# Mutating a minibinder against a DUF3168 protein

How does a small helical protein hold on to a surface where oily and polar groups sit side by side? This site, on a DUF3168 domain-containing protein from Corynebacterium stationis, spreads aromatic rings, aliphatic side chains and charges across strands and loops. Covering the oily groups is favorable, but covering a polar group costs energy unless it finds a partner.

Target sequence: MTPLAIVVQALTRALDVPVSTIMPTDRPPQHVIVTRIGSSEPTFGTSISRFLVECFAPSPLEAEQLGEEVHAAWLSSRGGSIHWIDSDHNLAPYDPPSTGSAGATGEAGVRRYQFTGSVQFLDRAF

Starting binder: MSRLRVSEEDLEELRRLLEGWIRNNEEEIRKDESFRNRSGAAIVMYDVFAEGAASEEKVRLYLEYVRKNYGDDPDLVKFAEKLAEIYRRERRQ

Computed backbone of the complex, before any changes:
Amino acid sequence: MTPLAIVVQALTRALDVPVSTIMPTDRPPQHVIVTRIGSSEPTFGTSISRFLVECFAPSPLEAEQLGEEVHAAWLSSRGGSIHWIDSDHNLAPYDPPSTGSAGATGEAGVRRYQFTGSVQFLDRAF
Amino acid sequence: MSRLRVSEEDLEELRRLLEGWIRNNEEEIRKDESFRNRSGAAIVMYDVFAEGAASEEKVRLYLEYVRKNYGDDPDLVKFAEKLAEIYRRERRQ
């Protein structure tokens, strides 16, 4: 199982909203996207990967609330092959360019909060 | 591949050394990625050793890695040297 799949599985178990690695074609009102943004070379079966975690909701308040919930779940995801997990502690808003204050109304009302985090994996079969 | 036989007494000594090092460096492991990498590698090597899956190459490379990169950490060096000592002794049987 890949680092990305392990993280997605952990968050999916902890959250009530869908977690994916790409933008869904039929987007639910609230959802999370996880992207691997970097990895270290494994050293004696230990490796570290970095992830972007994007939390989507229809309003700024809902996106912030989802972000706080997801960030807490992220920090609590130690277990199994996840030996250590942390974040930049920079849960912050980031709206898509087409959704500025005027462009976010109606169907395009998609708001986003995001953070980055790092996960250390142990692989005893190295 | 034949598994290396390691006595429970030797495994207990290795575990004690590893747990002692982790306990003594708990704050650094929380704060510093380098210490997290050291602890992760040591844990993997102990687990591989305890399962009888260690090879001469892995044991030698681990000791070299610790001495080269963390030679100023005497407790980590002690763990790596003890692991290698037990491996060499039991291989000669």

Every structure and every change in binding described here comes from computation, not measurement. Each step compares a variant with the parent, the best design so far. Mutations are always in the binder, and the target's residues are identified as such.

## Step 1

In binder helix 2, E33 lies against target I48, I43 against target L122, and V44 against target G45, L122 and F126. What do E33I, I43M and V44G do?

Prediction: The variant is expected to bind far more weakly, and it has no reliable placement on the target. Glycine removes a well-connected side chain and tends to loosen helices, making V44G a plausible culprit.

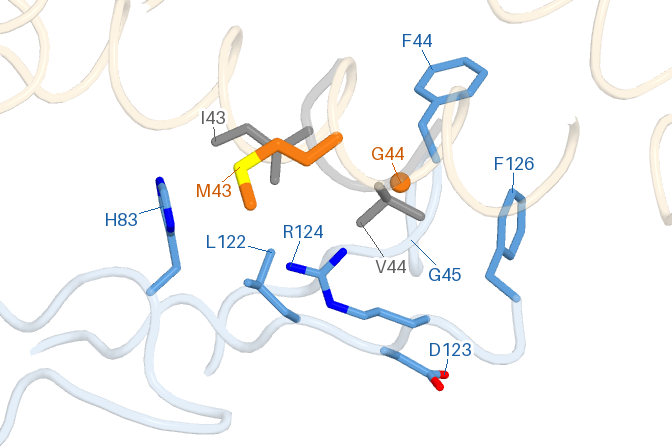
V44G and I43M near target G45, L122 and F126, with old side chains gray, new ones orange and target residues blue. Each close-up shows one of several predicted models, with close polar atoms joined by dashes; the text counts only contacts that most of the models share.

## Step 2

E33 touches target I48, D47 forms a salt bridge with target R124, and V48 rests on that same arginine. How do E33M, D47Y and V48M fare?

Prediction: Together they are expected to reduce affinity sharply. M33 still touches target I48, M48 meets target F126, and Y47 lies on target R124 without a salt bridge. Binder E51 takes over the charge pairing, but may be a poor substitute.

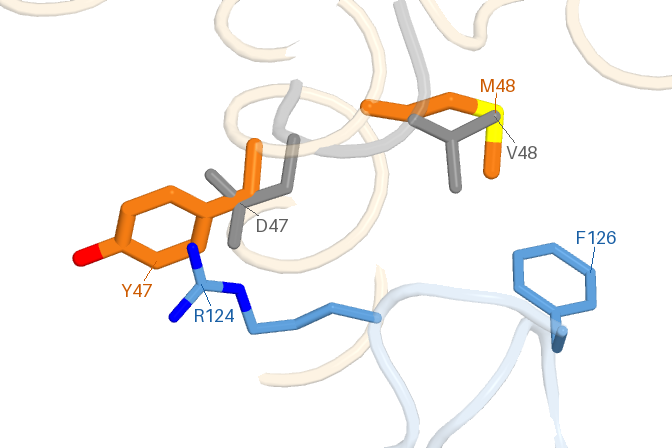
V48M and D47Y beside target R124 and F126.

## Step 3

E33 meets target I48, while R36 lies on target W84 and makes a backbone hydrogen bond with target Q120. In helix 3, Y65 covers target T43 and F44. What follows from E33T, R36I and Y65R?

Prediction: Much weaker binding is predicted, with no dependable arrangement of the complex. Threonine and isoleucine branch close to the backbone, which may unsettle helix 2.

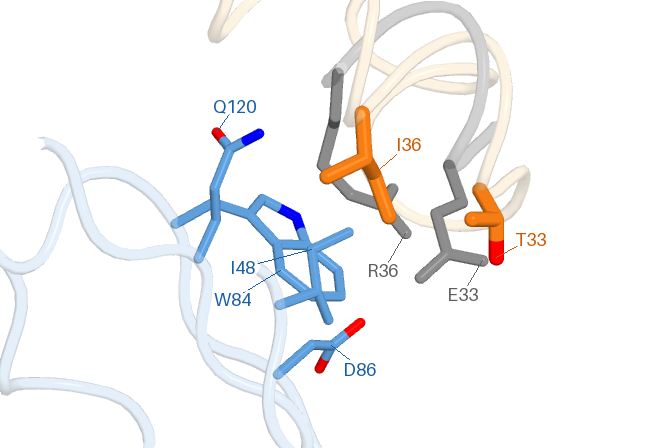
R36I and E33T near target I48, W84 and Q120.

## Step 4

R30, in helix 1, grazes target W84. A41, in helix 2, brushes target T43, F44 and T46, and K58, in helix 3, rests on target F126. What about R30M, A41S and K58F?

Prediction: A large loss of affinity is expected. M30 settles on target W84, S41 hydrogen-bonds to the backbone of target F44, and F58 moves to F44 too. Binder V44 and M45 lose target F126, which may outweigh the new contacts.

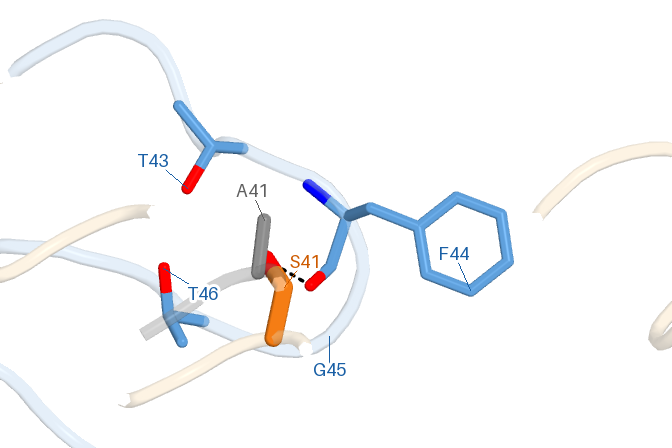
A41S beside target T43, F44, G45 and T46.

## Step 5

E33 touches target I48, A41 skims target T43, F44 and T46, and V44 contacts target G45, L122 and F126. Where do E33R, A41V and V44A lead?

Prediction: This variant is predicted to bind far more weakly, and its position is uncertain. Alanine suits a helix, so if position 44 is responsible, the lost packing may matter more than flexibility.

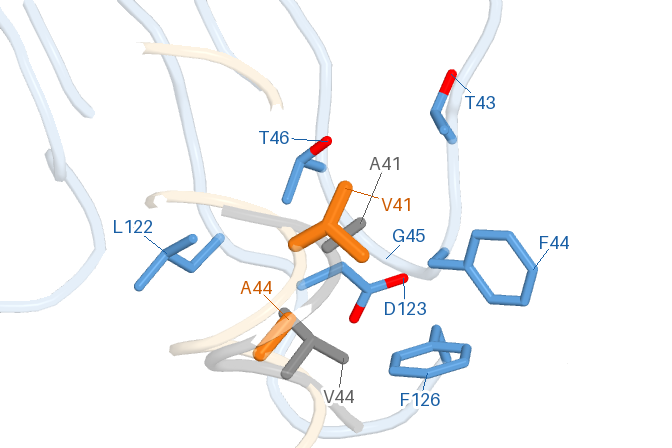
V44A and A41V near target F44, G45, L122 and F126.

## Step 6

R30 just reaches target W84, E33 rests on target I48, and D47 pairs with target R124. What is the effect of R30E, E33Q and D47E?

Prediction: These mutations are expected to enhance affinity, and all carry into the new parent. E30 lies on target W84, E47 keeps the salt bridge, and Q33 adds a hydrogen bond to target Q120. Binder N37 also bonds to target Q120, S39 bonds to target H83, and R36 shifts its backbone bond to H83. Glutamine can both donate and accept hydrogen bonds, which may help this network form, though no mutation is tested alone.

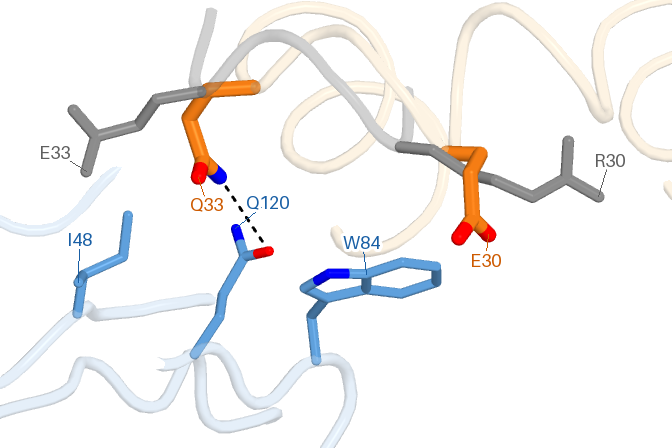
E33Q and R30E beside target I48, W84 and Q120.

## Step 7

E30 and R36 both touch target W84, R36 has its backbone bond with target H83, and K58 meets target F126. How does the parent respond to E30S, R36E and K58L?

Prediction: Affinity is expected to fall steeply, and no convincing complex emerges. Shorter side chains at both 30 and 36 may leave the target's tryptophan poorly covered.

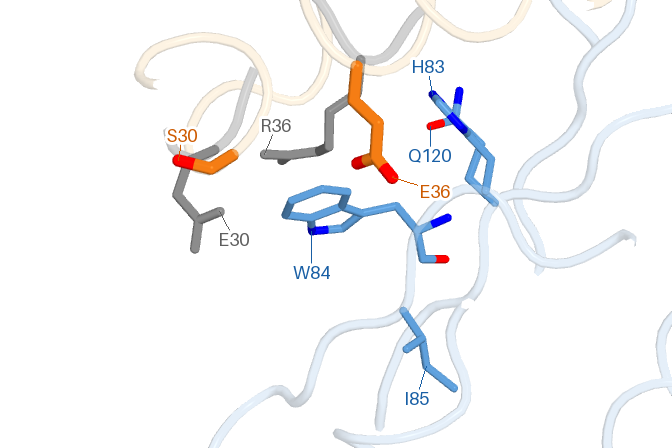
R36E and E30S laid onto the parent's pose, near target H83 and W84.

## Step 8

R36 engages target H83 and W84, I43 lightly touches target H83 and L122, and K58 lies on target F126. What happens with R36H, I43F and K58R?

Prediction: Binding is predicted to be much weaker, with the binder's placement unresolved. Histidine lacks arginine's reach and phenylalanine adds rigid bulk, but no contacts are available to separate these explanations.

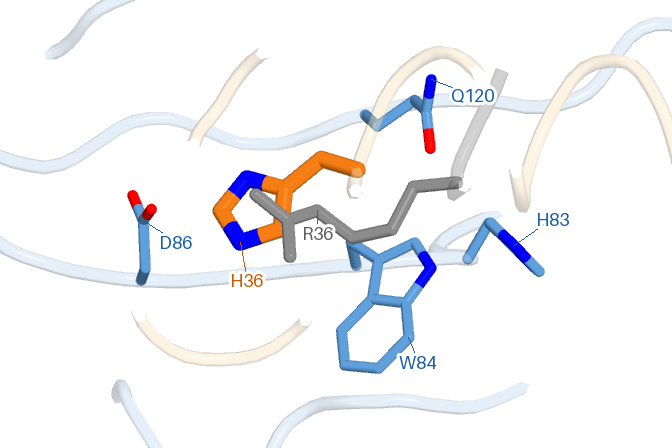
R36H near target H83, W84 and Q120.

## Step 9

In helix 2, S39 and the backbone of G40 hydrogen-bond to target H83, while V48 grazes target R124. What do S39E, G40L and V48E bring?

Prediction: They are expected to reduce affinity greatly, leaving no trustworthy pose. Larger residues at 39 and 40 may keep the helix from approaching the target's histidine.

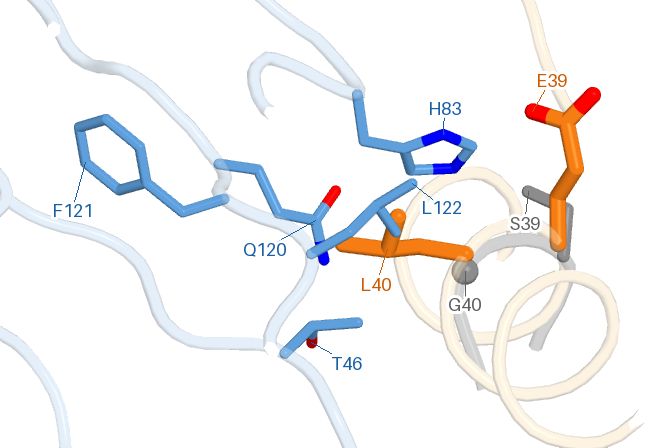
G40L and S39E laid onto the parent's pose, near target T46, H83 and L122.

## Step 10

R36 contacts target H83 and W84, V44 sits against target G45, L122 and F126, and L61, in helix 3, touches target F44. How do R36E, V44I and L61H compare?

Prediction: The variant is predicted to bind far more weakly and finds no clear docking position. Isoleucine might overfill the valine's space, but R36E also featured in step 7 and could account for the loss.

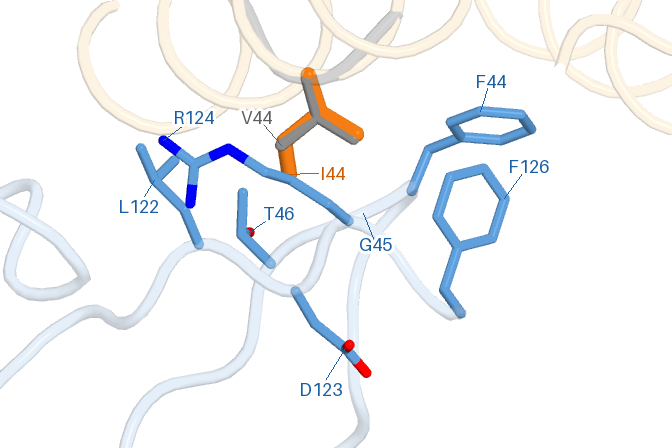
V44I laid onto the parent's pose, near target G45, L122 and F126.

## Step 11

Q33 touches target I48 and bonds to target Q120. M45, in helix 2, meets target F44 and F126, and Y65 also meets F44. What comes of Q33L, M45F and Y65F?

Prediction: A marked drop in affinity is expected. Both phenylalanines preserve the earlier contacts, but L33 only brushes target I48 and Q120. Leucine's side chain cannot hydrogen-bond, so position 33 is the likeliest cause.

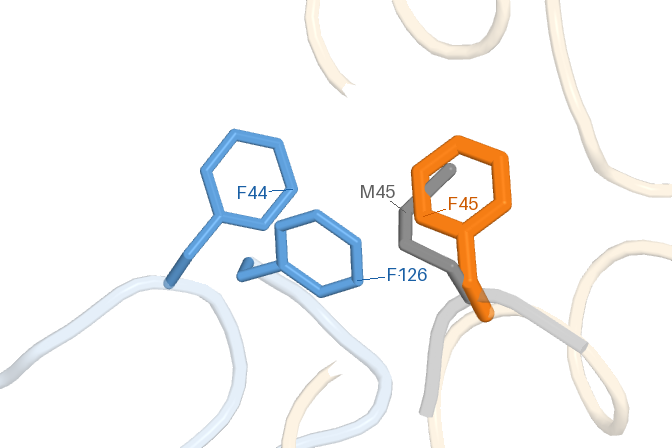
M45F beside target F44 and F126.

## Step 12

E30 rests on target W84, E47 pairs with target R124, and Y62, in helix 3, lies against target F44. What do E30K, E47D and Y62F change?

Prediction: This variant is predicted to bind more tightly and becomes the parent, with all three mutations kept. Each new residue retains its partner, and binder V44 gains contact with target D123. Lysine's positive charge may suit the tryptophan ring, or the shorter aspartate may draw the helix closer, but the contacts do not settle the cause.

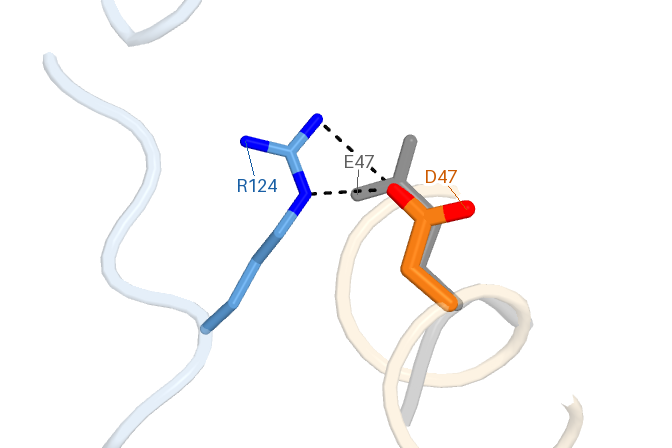
E47D beside target R124.

## Step 13

I29, in helix 1, and R36 both touch target W84, and R36 also bonds to target H83. A41 meets target F44. What should we expect from I29P, R36K and A41M?

Prediction: Far weaker binding is expected. P29 has no lasting target contact, K36 keeps target W84 but loses the backbone bond, and M41 reaches target T43 and F44. The hydrogen bonds from binder Q33 and G40 also disappear. Proline's disruption of a helix, or methionine's bulk, may shift the binder.

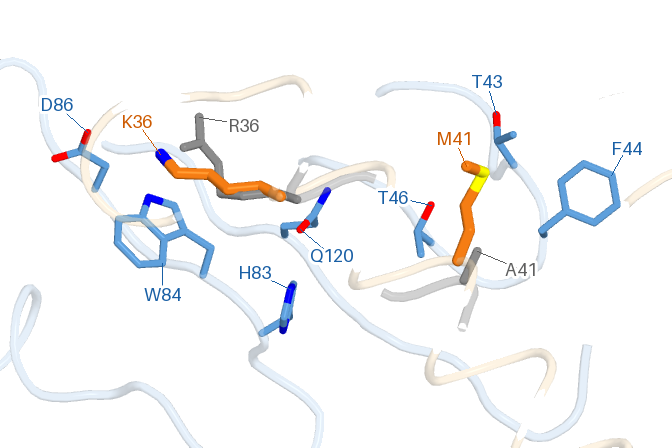
R36K and A41M near target T43, F44, H83 and W84.

## Step 14

K30 lies on target W84, Q33 engages target I48 and Q120, and the G40 backbone bonds to target H83. How do K30R, Q33E and G40A play out?

Prediction: The set is expected to reduce affinity. R30 keeps target W84, but E33 loses its hydrogen bond and only grazes target I48. A40 presses on target T46 and H83 without the backbone bond, suggesting that even a methyl group may crowd this spot.

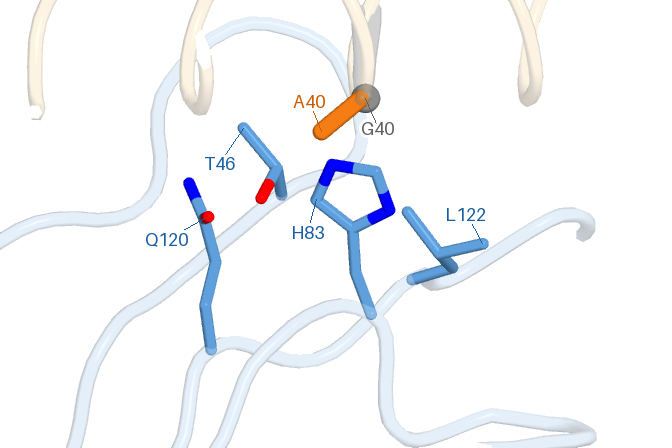
G40A near target T46, H83, Q120 and L122.

## Step 15

G40 bonds through its backbone to target H83, L61 skims target F44, and F62 rests on that ring. What results from G40W, L61P and F62Y?

Prediction: Affinity is predicted to drop heavily, with no credible bound arrangement. Tryptophan probably cannot fit at 40, and proline may break helix 3.

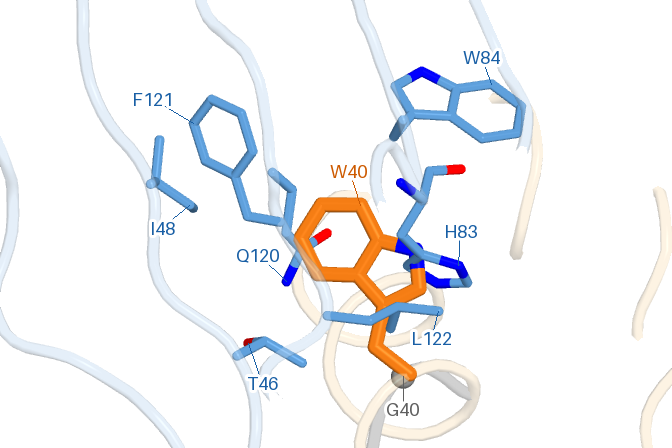
G40W laid onto the parent's pose, near target T46, H83 and Q120.

## Step 16

G40 meets target H83, K58 touches target F126, and F62 touches target F44. What is the outcome of G40L, K58M and F62V?

Prediction: Again the variant is expected to bind much more weakly, and its pose is unreliable. Crowding at 40 would fit every substitution tried there, although losing the ring at 62 may contribute.

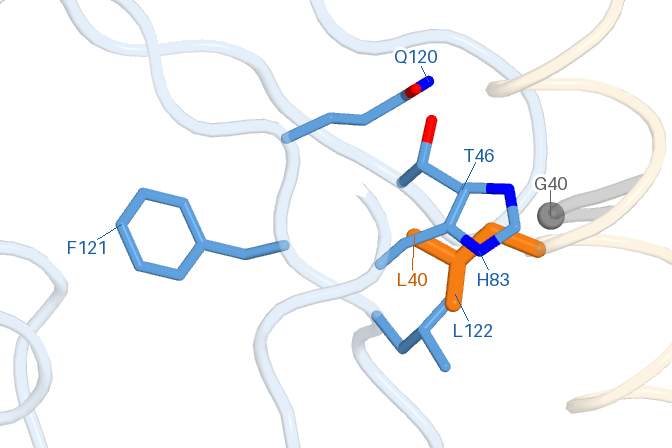
G40L laid onto the parent's pose, near target T46, H83 and L122.

## Step 17

M45 and Y65 both contact target F44, while K58 rests on target F126. Where do M45A, K58V and Y65W leave us?

Prediction: Affinity is expected to stay about the same, so the parent is retained. A45 makes no steady contact, V58 still touches target F126, and W65 still covers target F44. These positions seem to allow some variation, although gains and losses could be cancelling.

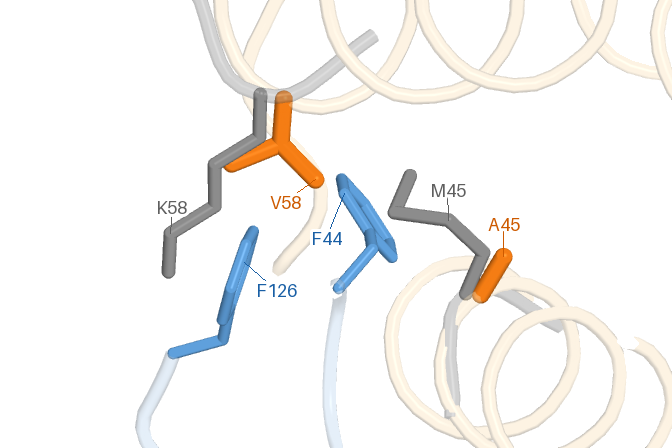
K58V and M45A beside target F44 and F126.

## What this target wants from a binder

The best design comes from step 12 and differs from the start by R30K, E33Q and Y62F. It is predicted to bind far more tightly than the start, with a confidently modelled interface.

Final binder: MSRLRVSEEDLEELRRLLEGWIRNNEEEIKKDQSFRNRSGAAIVMYDVFAEGAASEEKVRLFLEYVRKNYGDDPDLVKFAEKLAEIYRRERRQ

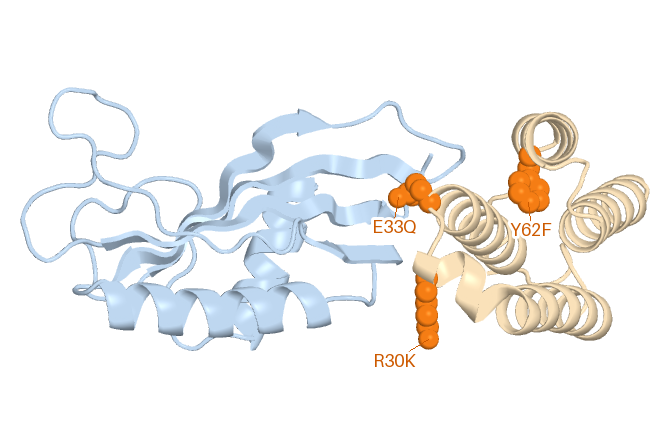
The final complex, with the target pale blue, the binder pale orange and the side chains that differ from the start as orange spheres.

Mutations always came in groups, so preferences at single positions are inferences. The predictions favor a helix 2 that approaches closely, with glycine at 40 and serine at 39 bonding to target H83, and amides at 33 and 37 bonding to target Q120. They favor valine at 44, against target G45, L122 and F126, and an acid at 47 for target R124.

Around target W84, the favored binder residues are isoleucine at 29, arginine at 36 and a long side chain such as lysine at 30. Target F44 is best served by a small residue at 41 and aromatic rings at 62 and 65. Positions 45 and 58 appear more adaptable.

The predictions discourage any side chain at 40, resizing V44, replacing R36, giving up the hydrogen bond at 33 or the charge at 47, and putting proline into the helices.